The target is deoxyuridine 5'-triphosphate nucleotidohydrolase from Pseudomonadota, an enzyme that breaks down dUTP and so helps keep uracil out of DNA. The site is a patch of strands and neighboring loops, and the binder is a 126-residue nanobody.

Target sequence: MKSVDLKILDARMREYLPAYATPGSAGLDLRACTEASLVIEPGQTVLVPTGLAIHIGDPRYAAMILPRSGLGHKHGIVLGNLVGLIDSDYQGQLMVSTWNRGTQPFTLDPMERLAQLVIVPVQQVAFNVVEDFDASERGAGGFGSTGRG

Starting nanobody: QVQLVESGGGSVQAGGSLRLSCAASGNTSSIQVFGWFRQAPGKEREGVAALLTGGGFTYYADSVKGRFTVSLDNAKNTVYLQMNSLKPEDTALYYCAAVVAPRQPDLFKAKDYDYWGQGTQVTVSA

Folding the sequences together gives this model.
């Protein structure tokens, strides 16, 4: 199990710490760390605090903030940045860019599960700039001009 | 595409108050965070306050908690920093800044802010 540092920015989150629901769960719930209900109008994007920060500290990993399928499917609540990419050196509060792509106002209640956090392995690369690719068995797909072996 | 203009700086005796203003213009509906930063001579620029526009959430550096209040007037697209109980160590050039990109901003890190004002000087005499 990989260890990731968690900082609690709002004391209320001690009652709502993210945890995997089952051994097979990929995501950890992120909640709206708010004091009062917030209405998000159709088309509006609102940056919502989670009351938590993480520090991965290992560049072989990143985190992604993803929508909850129920909110996305039923209510049109998704992310304004589509996916929130969290770099391994980021230490600020996790925030959810919340976009109402639906047609009805959505009321977001305090501590409501809003999004999910997934830790993923990632690979940094260096580019070797080339003029052409070497030919491969697959080639250029039969329609390209660049296939040569 | 966002312009920020600070005003309200000046000189005041210790214990006094000042209110800074930051008028935003341009594509102001895209602003997700307003931040206040300050830079004293010979020191690094530091974040002092931030406000998230959509919900009105506010955050403060420990050195100013309880003394400074950030607020937003949406009708005027103007963010304010009310500074009370001022101390000589609050002397600095104060900057307004804004985040428009939908990324994870560290609210007190200057590098995460997209647009900056020119600054307004605050001087607090002993």
């Amino acid at each position: 199990m990989k260890s990731v540092d968690l900082k609690i920015l709002d004391a209320r989150m001690r009652e709502y710490l993210p945890a995997y629901a089952t051994p097979g769960s990929a995501g950890l719930d992120l909640r709206a760390c708010t004091e009062a209900s917030l209405v998000i109008e159709p088309g509006q994007t609102v940056l919502v605090p989670t009351g938590l920060a993480i520090h991965i500290g290992d560049p072989r990993y990143a985190a992604m903030i993803l929508p909850r399928s129920g909110l996305g499917h039923k209510h049109g609540i998704v992310l304004g940045n589509l996916v929130g990419l969290i770099d391994s050196d980021y230490q600020g509060q996790l925030m959810v860019s919340t976009w109402n792509r639906g047609t009805q106002p959505f009321t977001l209640d305090p501590m409501e599960r809003l999004a999910q956090l997934v830790i993923v392995p990632v690979q940094q690369v260096a580019f070797n700039v080339v003029e052409d690719f070497d030919a491969s068995e697959r080639g250029a797909g039969g329609f390209g001009s660049t296939g040569r072996g | 595409q966002v312009q920020l203009v600070e005003s309200g700086g000046g000189s005041v005796q210790a214990g006094g108050s000042l209110r800074l203003s930051c008028a935003a213009s341009g594509n102001t509906s895209s602003i997700q965070v307003f931040g206040w930063f300050r830079q004293a001579p010979g020191k690094e620029r530091e974040g002092v306050a931030a406000l998230l526009t959509g919900g009105g959430f506010t955050y403060y550096a420990d050195s100013v908690k309880g003394r400074f209040t950030v607020s937003l007037d949406n009708a005027k697209n103007t963010v304010y920093l009310q500074m009370n109980s001022l101390k000589p160590e609050d002397t600095a050039l104060y900057y307004c800044a804004a985040v428009v990109a939908p990324r994870q901003p560290d609210l007190f890190k200057a590098k995460d802010y997209d647009y900056w004002g020119q600054g307004t000087q605050v001087t607090v005499s002993a």

Numbering runs sequentially along each chain, with no antibody scheme. The target's strands present nonpolar residues such as Val46, Leu47, Pro49, Ile86 and Met95, while its loops supply Thr34, Asn81 and the stretch from Tyr90 to Leu94. The nanobody meets them through its CDR2 and CDR3 loops and serves as the first lead. All structures and effects on binding here are computed, not measured, and reflect how a predictive model judges the interface.

## Variant 1: positions 52 and 104

Leucine 52 changes to tyrosine and glutamine 104 to valine. In CDR2, Leu52 rests against target Leu47 and Met95. In CDR3, Gln104 lies against target Ile86, Tyr90 and Met95 and hydrogen bonds to the Met95 backbone.

The variant ranks far lower, and the nanobody cannot be placed reliably. Tyrosine may be too bulky, and valine's side chain cannot hydrogen bond, but their effects are not separated.

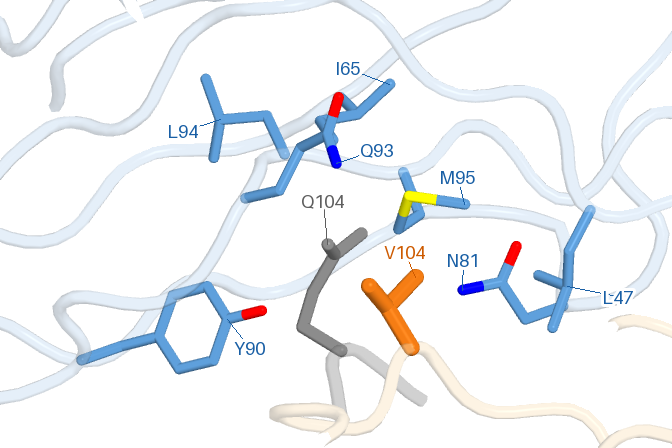
Glutamine 104 to valine near target Tyr90 and Met95, with the old side chain gray, the new one orange and target residues blue. These views use one predicted model apiece and draw its polar contacts as dashes; the text follows the consensus of the predictions, so the two can differ.

## Variant 2: positions 103 and 105

The substitutions are arginine 103 to asparagine and proline 105 to valine, both in CDR3. Arg103 has no consistent partner, while the Pro105 backbone hydrogen bonds to target Tyr90.

Predicted binding is stronger, and this becomes the current lead. Asn103 grazes target Asn81 and Leu85, and Val105 keeps the backbone bond. Such small contact changes explain little, though the loop may settle more easily.

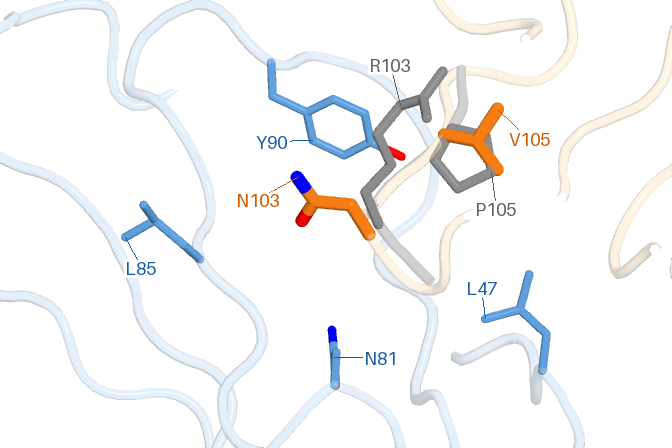
Proline 105 to valine and arginine 103 to asparagine, with target Asn81, Leu85 and Tyr90.

## Variant 3: positions 33 and 107

Valine 33 changes to serine in CDR1, and leucine 107 to arginine in CDR3. Val33 brushes target Leu47, and Leu107 sits against target Met95.

This is a far poorer predicted binder, with no dependable bound arrangement. Putting a charge against nonpolar methionine is a plausible cause, although serine may contribute.

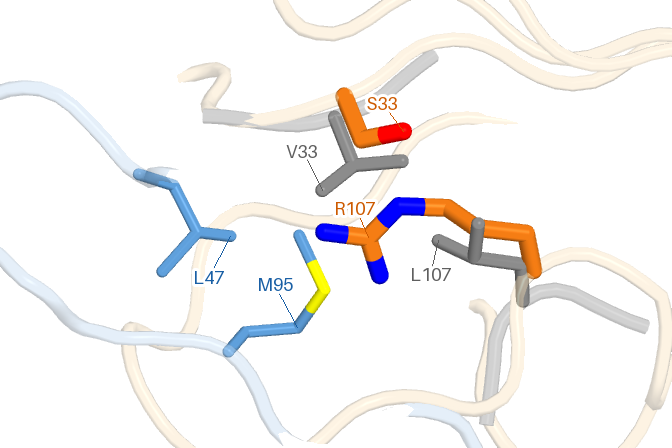
Leucine 107 to arginine and valine 33 to serine, with target Leu47 and Met95.

## Variant 4: positions 52 and 112

Leucine 52 to asparagine comes with aspartate 112 to leucine. Leu52 contacts target Leu47 and Met95, while Asp112 in CDR3 only skims target Tyr90.

The pair underperforms badly in silico and yields no convincing complex. Polar asparagine probably suits the nonpolar patch poorly, but the change at 112 could also be responsible.

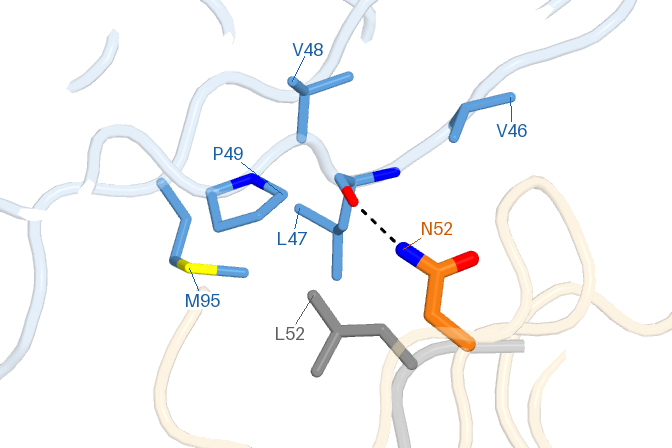
Leucine 52 to asparagine, with target Leu47, Pro49 and Met95.

## Variant 5: position 105

Valine 105, whose backbone bonds to target Tyr90, changes to phenylalanine.

Predicted binding is much weaker. Phe105 keeps that bond and reaches target Leu47, but binder Gln104 loses its bond to the target Met95 backbone, and binder Asp106 leaves target Gly92. The large ring seems to gain its contact by displacing the rest of the loop.

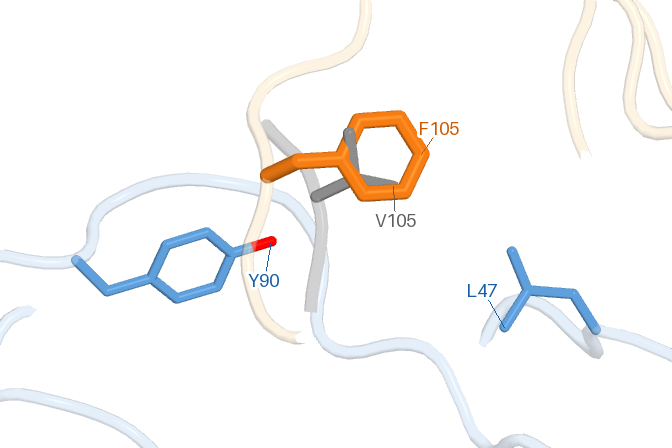
Valine 105 to phenylalanine, with target Leu47 and Tyr90.

## Variant 6: position 57

In CDR2, phenylalanine 57 changes to serine. The original ring lies on target Thr34 and Pro49.

The ranking is essentially unchanged, so the current lead stays. Ser57 only grazes Pro49. Meanwhile, binder Gln32 settles against target Leu47 and bonds to its backbone, and binder Leu52 shifts from Leu47 to Pro49. These adjustments may compensate for the missing ring.

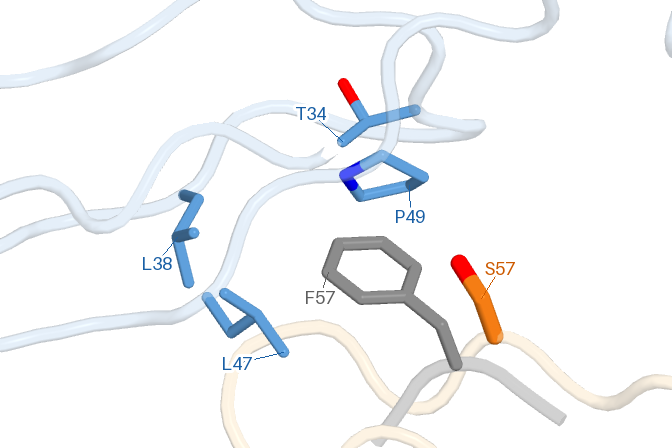
Phenylalanine 57 to serine, with target Thr34, Leu47 and Pro49.

## Variant 7: positions 52, 59 and 105

This variant combines leucine 52 to asparagine, tyrosine 59 to phenylalanine and valine 105 to glutamine. In the current lead, Leu52 meets target Leu47 and Met95, Tyr59 in CDR2 brushes target Pro49 and Gln93, and the Val105 backbone bonds to target Tyr90.

The combination ranks far lower. Asn52 contacts Leu47 and bonds to its backbone, and Phe59 covers Pro49 and Met95, but Gln105 loses the Tyr90 bond. Binder Gln104 and Leu107 lose their packing against Tyr90 and Met95 respectively, and binder Asp106 moves from target Gly92 to Tyr90. Disruption of CDR3 probably outweighs the gains, though no single substitution can be blamed.

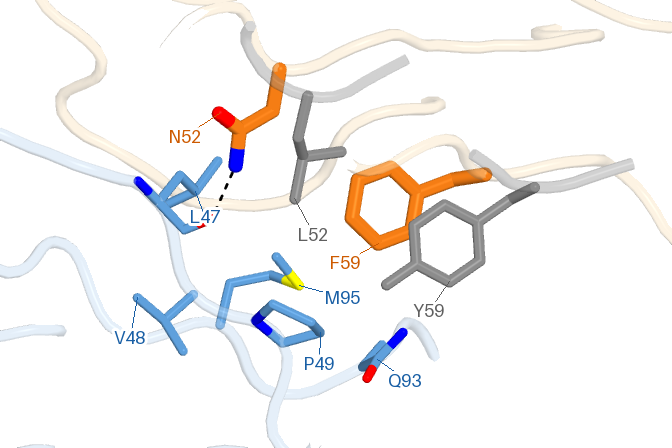
Leucine 52 to asparagine and tyrosine 59 to phenylalanine, with target Leu47, Pro49 and Met95.

## Variant 8: positions 57 and 59

Phenylalanine 57 changes to leucine and tyrosine 59 to phenylalanine. Phe57 rests on target Thr34 and Pro49, while Tyr59 lightly touches target Pro49 and Gln93.

Together they are expected to hurt. Leu57 keeps the same partners, Phe59 presses on Pro49, and binder Leu52 trades target Met95 for Pro49. These contacts do not clearly explain the decline.

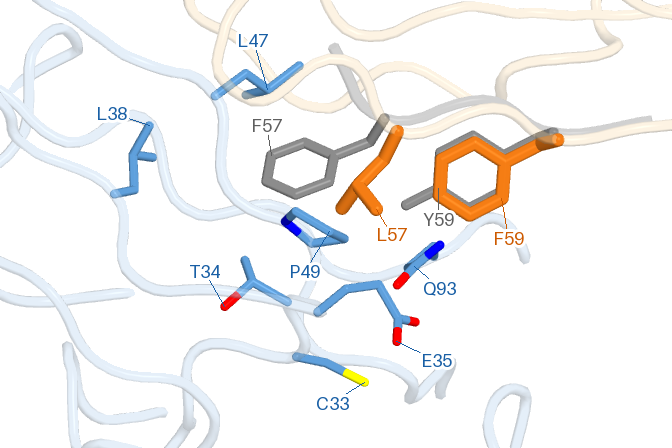
Phenylalanine 57 to leucine and tyrosine 59 to phenylalanine, with target Thr34, Pro49 and Gln93.

## Variant 9: position 106

Aspartate 106, which sits in CDR3 against target Gly92, changes to tyrosine.

The result is a poorer predicted binder. Yet Tyr106 spreads across target Tyr90, Gln91 and Gly92 and bonds to the Gln91 backbone. The added contacts cannot account for the outcome; perhaps a short or acidic side chain better supports the loop's shape.

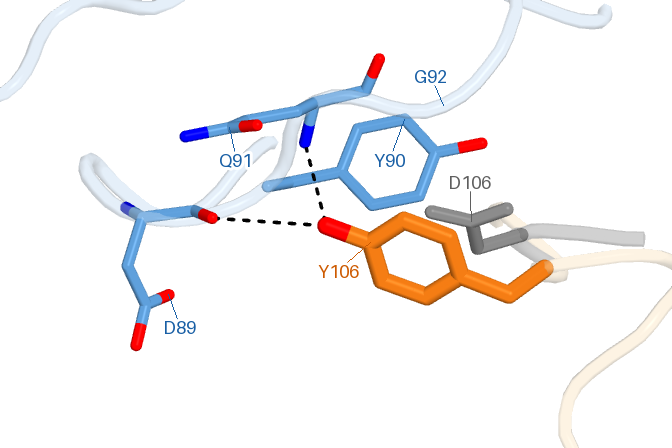
Aspartate 106 to tyrosine, with target Tyr90, Gln91 and Gly92.

## Variant 10: positions 33 and 57

Valine 33 to proline accompanies phenylalanine 57 to leucine. Val33 skims target Leu47, and Phe57 covers target Thr34 and Pro49.

Predicted binding is far weaker. Pro33 has no lasting contact, Leu57 retains only Pro49, and binder Leu52 leaves Leu47. Binder Gln32 now meets target Val46 and bonds to the backbones of target Thr45 and Leu47. Proline may distort CDR1, although its effect is not isolated.

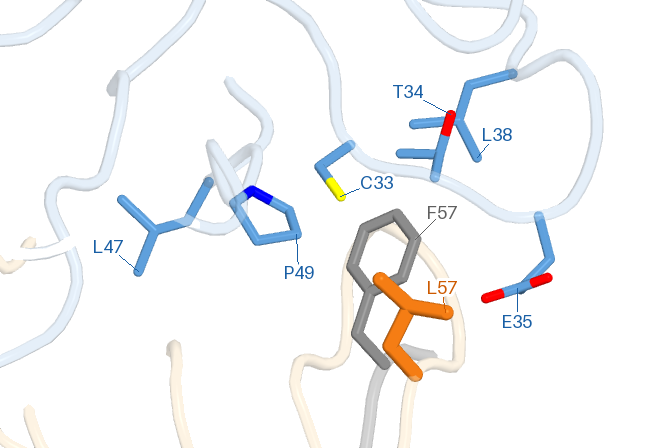
Phenylalanine 57 to leucine, with target Thr34, Leu47 and Pro49.

## Variant 11: positions 54, 55 and 107

The substitutions are glycine 54 to asparagine, glycine 55 to alanine and leucine 107 to phenylalanine. Both CDR2 glycines graze target Leu38 and Val46, and Leu107 leans on target Met95.

The variant ranks far lower, with no trustworthy placement on the target. Every substitution adds bulk, so crowding is plausible, as is loss of a backbone shape that glycine permits.

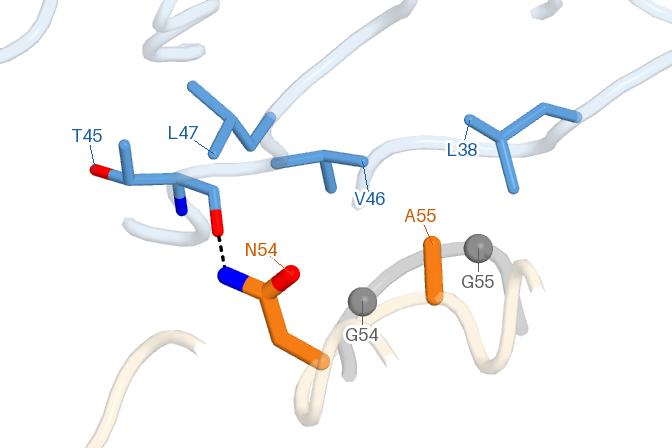
Glycine 54 to asparagine and glycine 55 to alanine, with target Leu38 and Val46.

## Variant 12: positions 55 and 106

Glycine 55 changes to leucine and aspartate 106 to valine. Gly55 just reaches target Leu38 and Val46, while Asp106 contacts target Gly92.

The pair is expected to hurt greatly, and the bound position becomes uncertain. Leucine may crowd the CDR2 turn, or branched valine may strain CDR3.

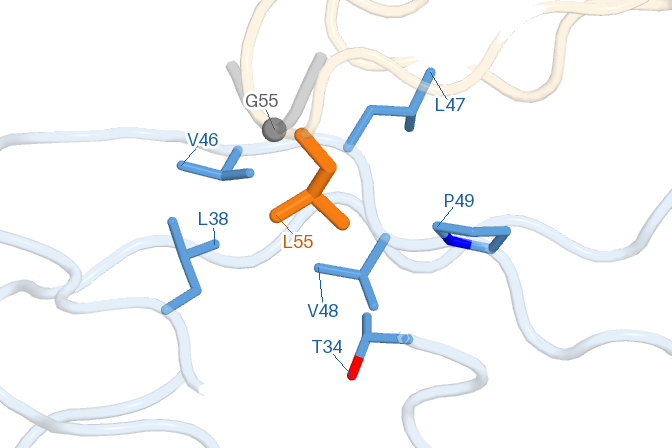
Glycine 55 to leucine, with target Leu38 and Val46.

## Variant 13: position 57

Phenylalanine 57 changes to arginine, replacing the ring that lies on target Thr34 and Pro49.

Predicted binding is about the same, and the substitution is not kept. Arg57 forms salt bridges with target Asp10 and Glu35 and bonds to the target Cys33 backbone, but approaches positively charged target Arg12. Binder Gln32 gains bonds to the target backbone at Thr45 and Leu47, while binder Leu52 leaves Leu47 and Met95 for Pro49. Repulsion and lost packing may cancel the polar gains.

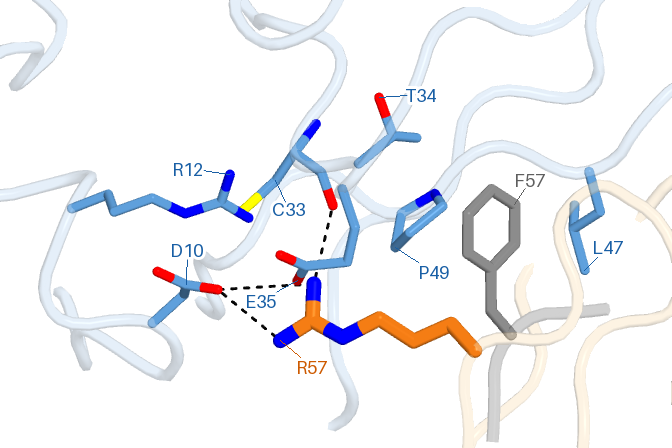
Phenylalanine 57 to arginine, with target Asp10, Arg12, Cys33 and Glu35.

## Variant 14: position 54

Glycine 54, in faint contact with target Leu38 and Val46, changes to serine.

This variant underperforms in silico, even though Ser54 fits against Val46 and bonds to the target Leu47 backbone. The contacts do not explain the loss, which may reflect a turn that needs glycine's flexibility.

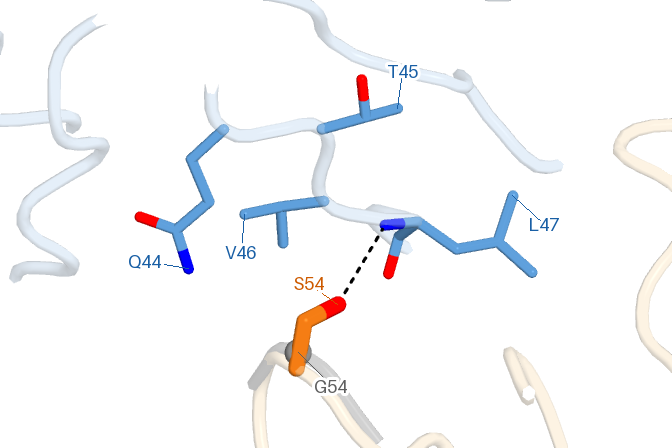
Glycine 54 to serine, with target Val46 and Leu47.

## Variant 15: position 59

Tyrosine 59 changes to phenylalanine, this time alone. Tyr59 makes only glancing contact with target Pro49 and Gln93.

The variant is a better predicted binder and becomes the current lead. Phe59 rests on Pro49, suggesting that the ring settles against proline more readily without its hydroxyl. This points to Leu57 as the liability in variant 8, at least alongside Phe59.

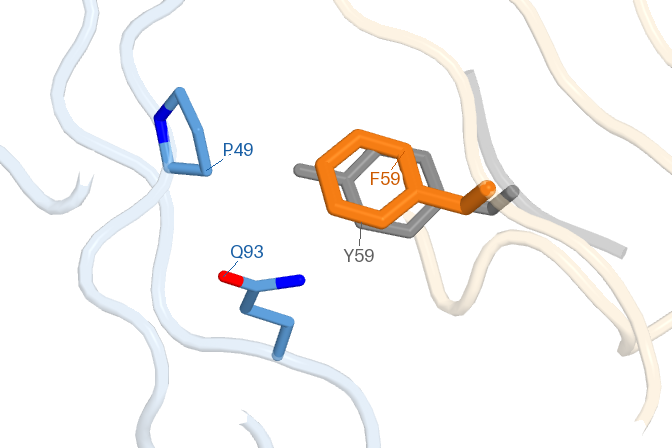
Tyrosine 59 to phenylalanine, with target Pro49 and Gln93.

## Variant 16: positions 34, 102 and 114

Phenylalanine 34 changes to methionine in CDR1, with proline 102 to lysine and aspartate 114 to glutamate in CDR3. Pro102 brushes target Asn81, and the others have no regular target partner.

The combination outperforms the current lead in silico and replaces it. None of the new residues contacts the target consistently, but binder Asn103 now nestles against Asn81. The benefit is probably indirect, through loop shape, and cannot be assigned to one substitution.

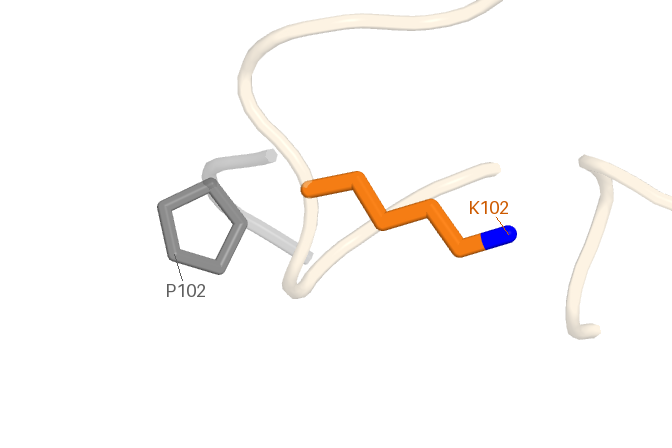
Proline 102 to lysine, with the old binder overlaid on the new pose and no target residue near enough to draw.

## Variant 17: position 104

Glutamine 104 changes to leucine. Gln104 contacts target Ile86, Tyr90 and Met95 and bonds to the Met95 backbone.

Predicted binding is weaker. Leu104 retains only Ile86. Even among nonpolar neighbors, glutamine's amide appears to matter because it can reach the target backbone, which also fits the valine result in variant 1.

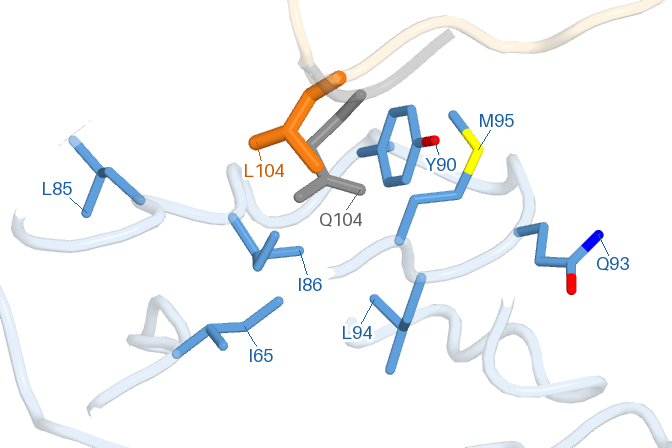
Glutamine 104 to leucine, with target Ile86, Tyr90 and Met95.

## Variant 18: positions 59 and 103

Phenylalanine 59 changes to tyrosine and asparagine 103 to arginine, restoring the starting residues. Phe59 lies on target Pro49, and Asn103 against target Asn81 and Ser97.

The variant ranks lower. Tyr59 merely grazes target Pro49 and Gln93, as Arg103 does target Leu47 and Asn81. Binder Lys102 gains contact with target Thr45 and Gly80, and its backbone bonds to Asn81, but this apparently does not offset the looser packing.

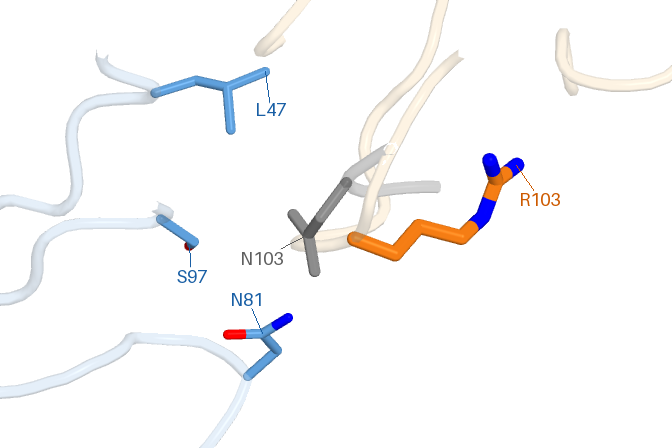
Asparagine 103 to arginine, with target Leu47, Asn81 and Ser97.

## What the predictions favor

The best design is variant 16, which ranks far higher than the start and has a confidently predicted interface. It carries Asn103 and Val105 from variant 2, Phe59 from variant 15, and its own Met34, Lys102 and Glu114.

Final nanobody: QVQLVESGGGSVQAGGSLRLSCAASGNTSSIQVMGWFRQAPGKEREGVAALLTGGGFTFYADSVKGRFTVSLDNAKNTVYLQMNSLKPEDTALYYCAAVVAKNQVDLFKAKDYEYWGQGTQVTVSA

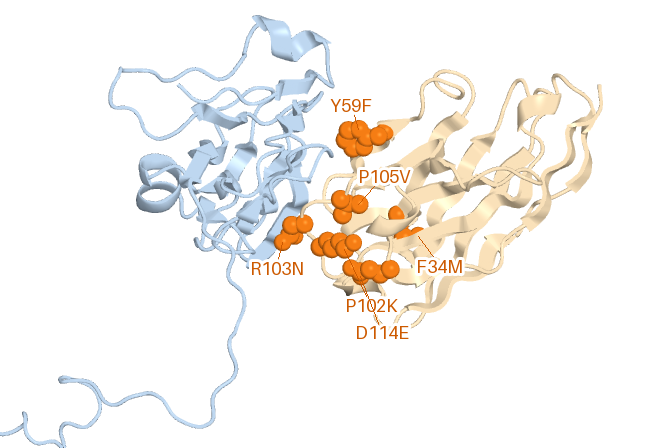
The final complex, with the target pale blue, the binder pale orange and side chains that differ from the start as orange spheres.

In CDR3, the predictions favor a glutamine at 104 that lies against target Ile86 and Tyr90 while bonding to the Met95 backbone. They favor compact residues around it: Asn103 against target Asn81 and Ser97, Val105 with its backbone bonded to target Tyr90, and Asp106 against target Gly92.

The target's nonpolar strands appear best matched by binder Leu52 on Leu47 and Met95, binder Leu107 on Met95, and binder Phe59 on Pro49, although the evidence for both leucines comes only from combined substitutions. Binder position 57 is more permissive: serine and arginine rank about level with phenylalanine, though both variants with leucine there rank lower.

The predictions argue against aromatic rings at binder positions 105 and 106, a nonpolar replacement for Gln104, and added bulk at Gly54 or, less certainly, Gly55. On this target, they favor keeping the existing loop fit over adding contacts that disturb it.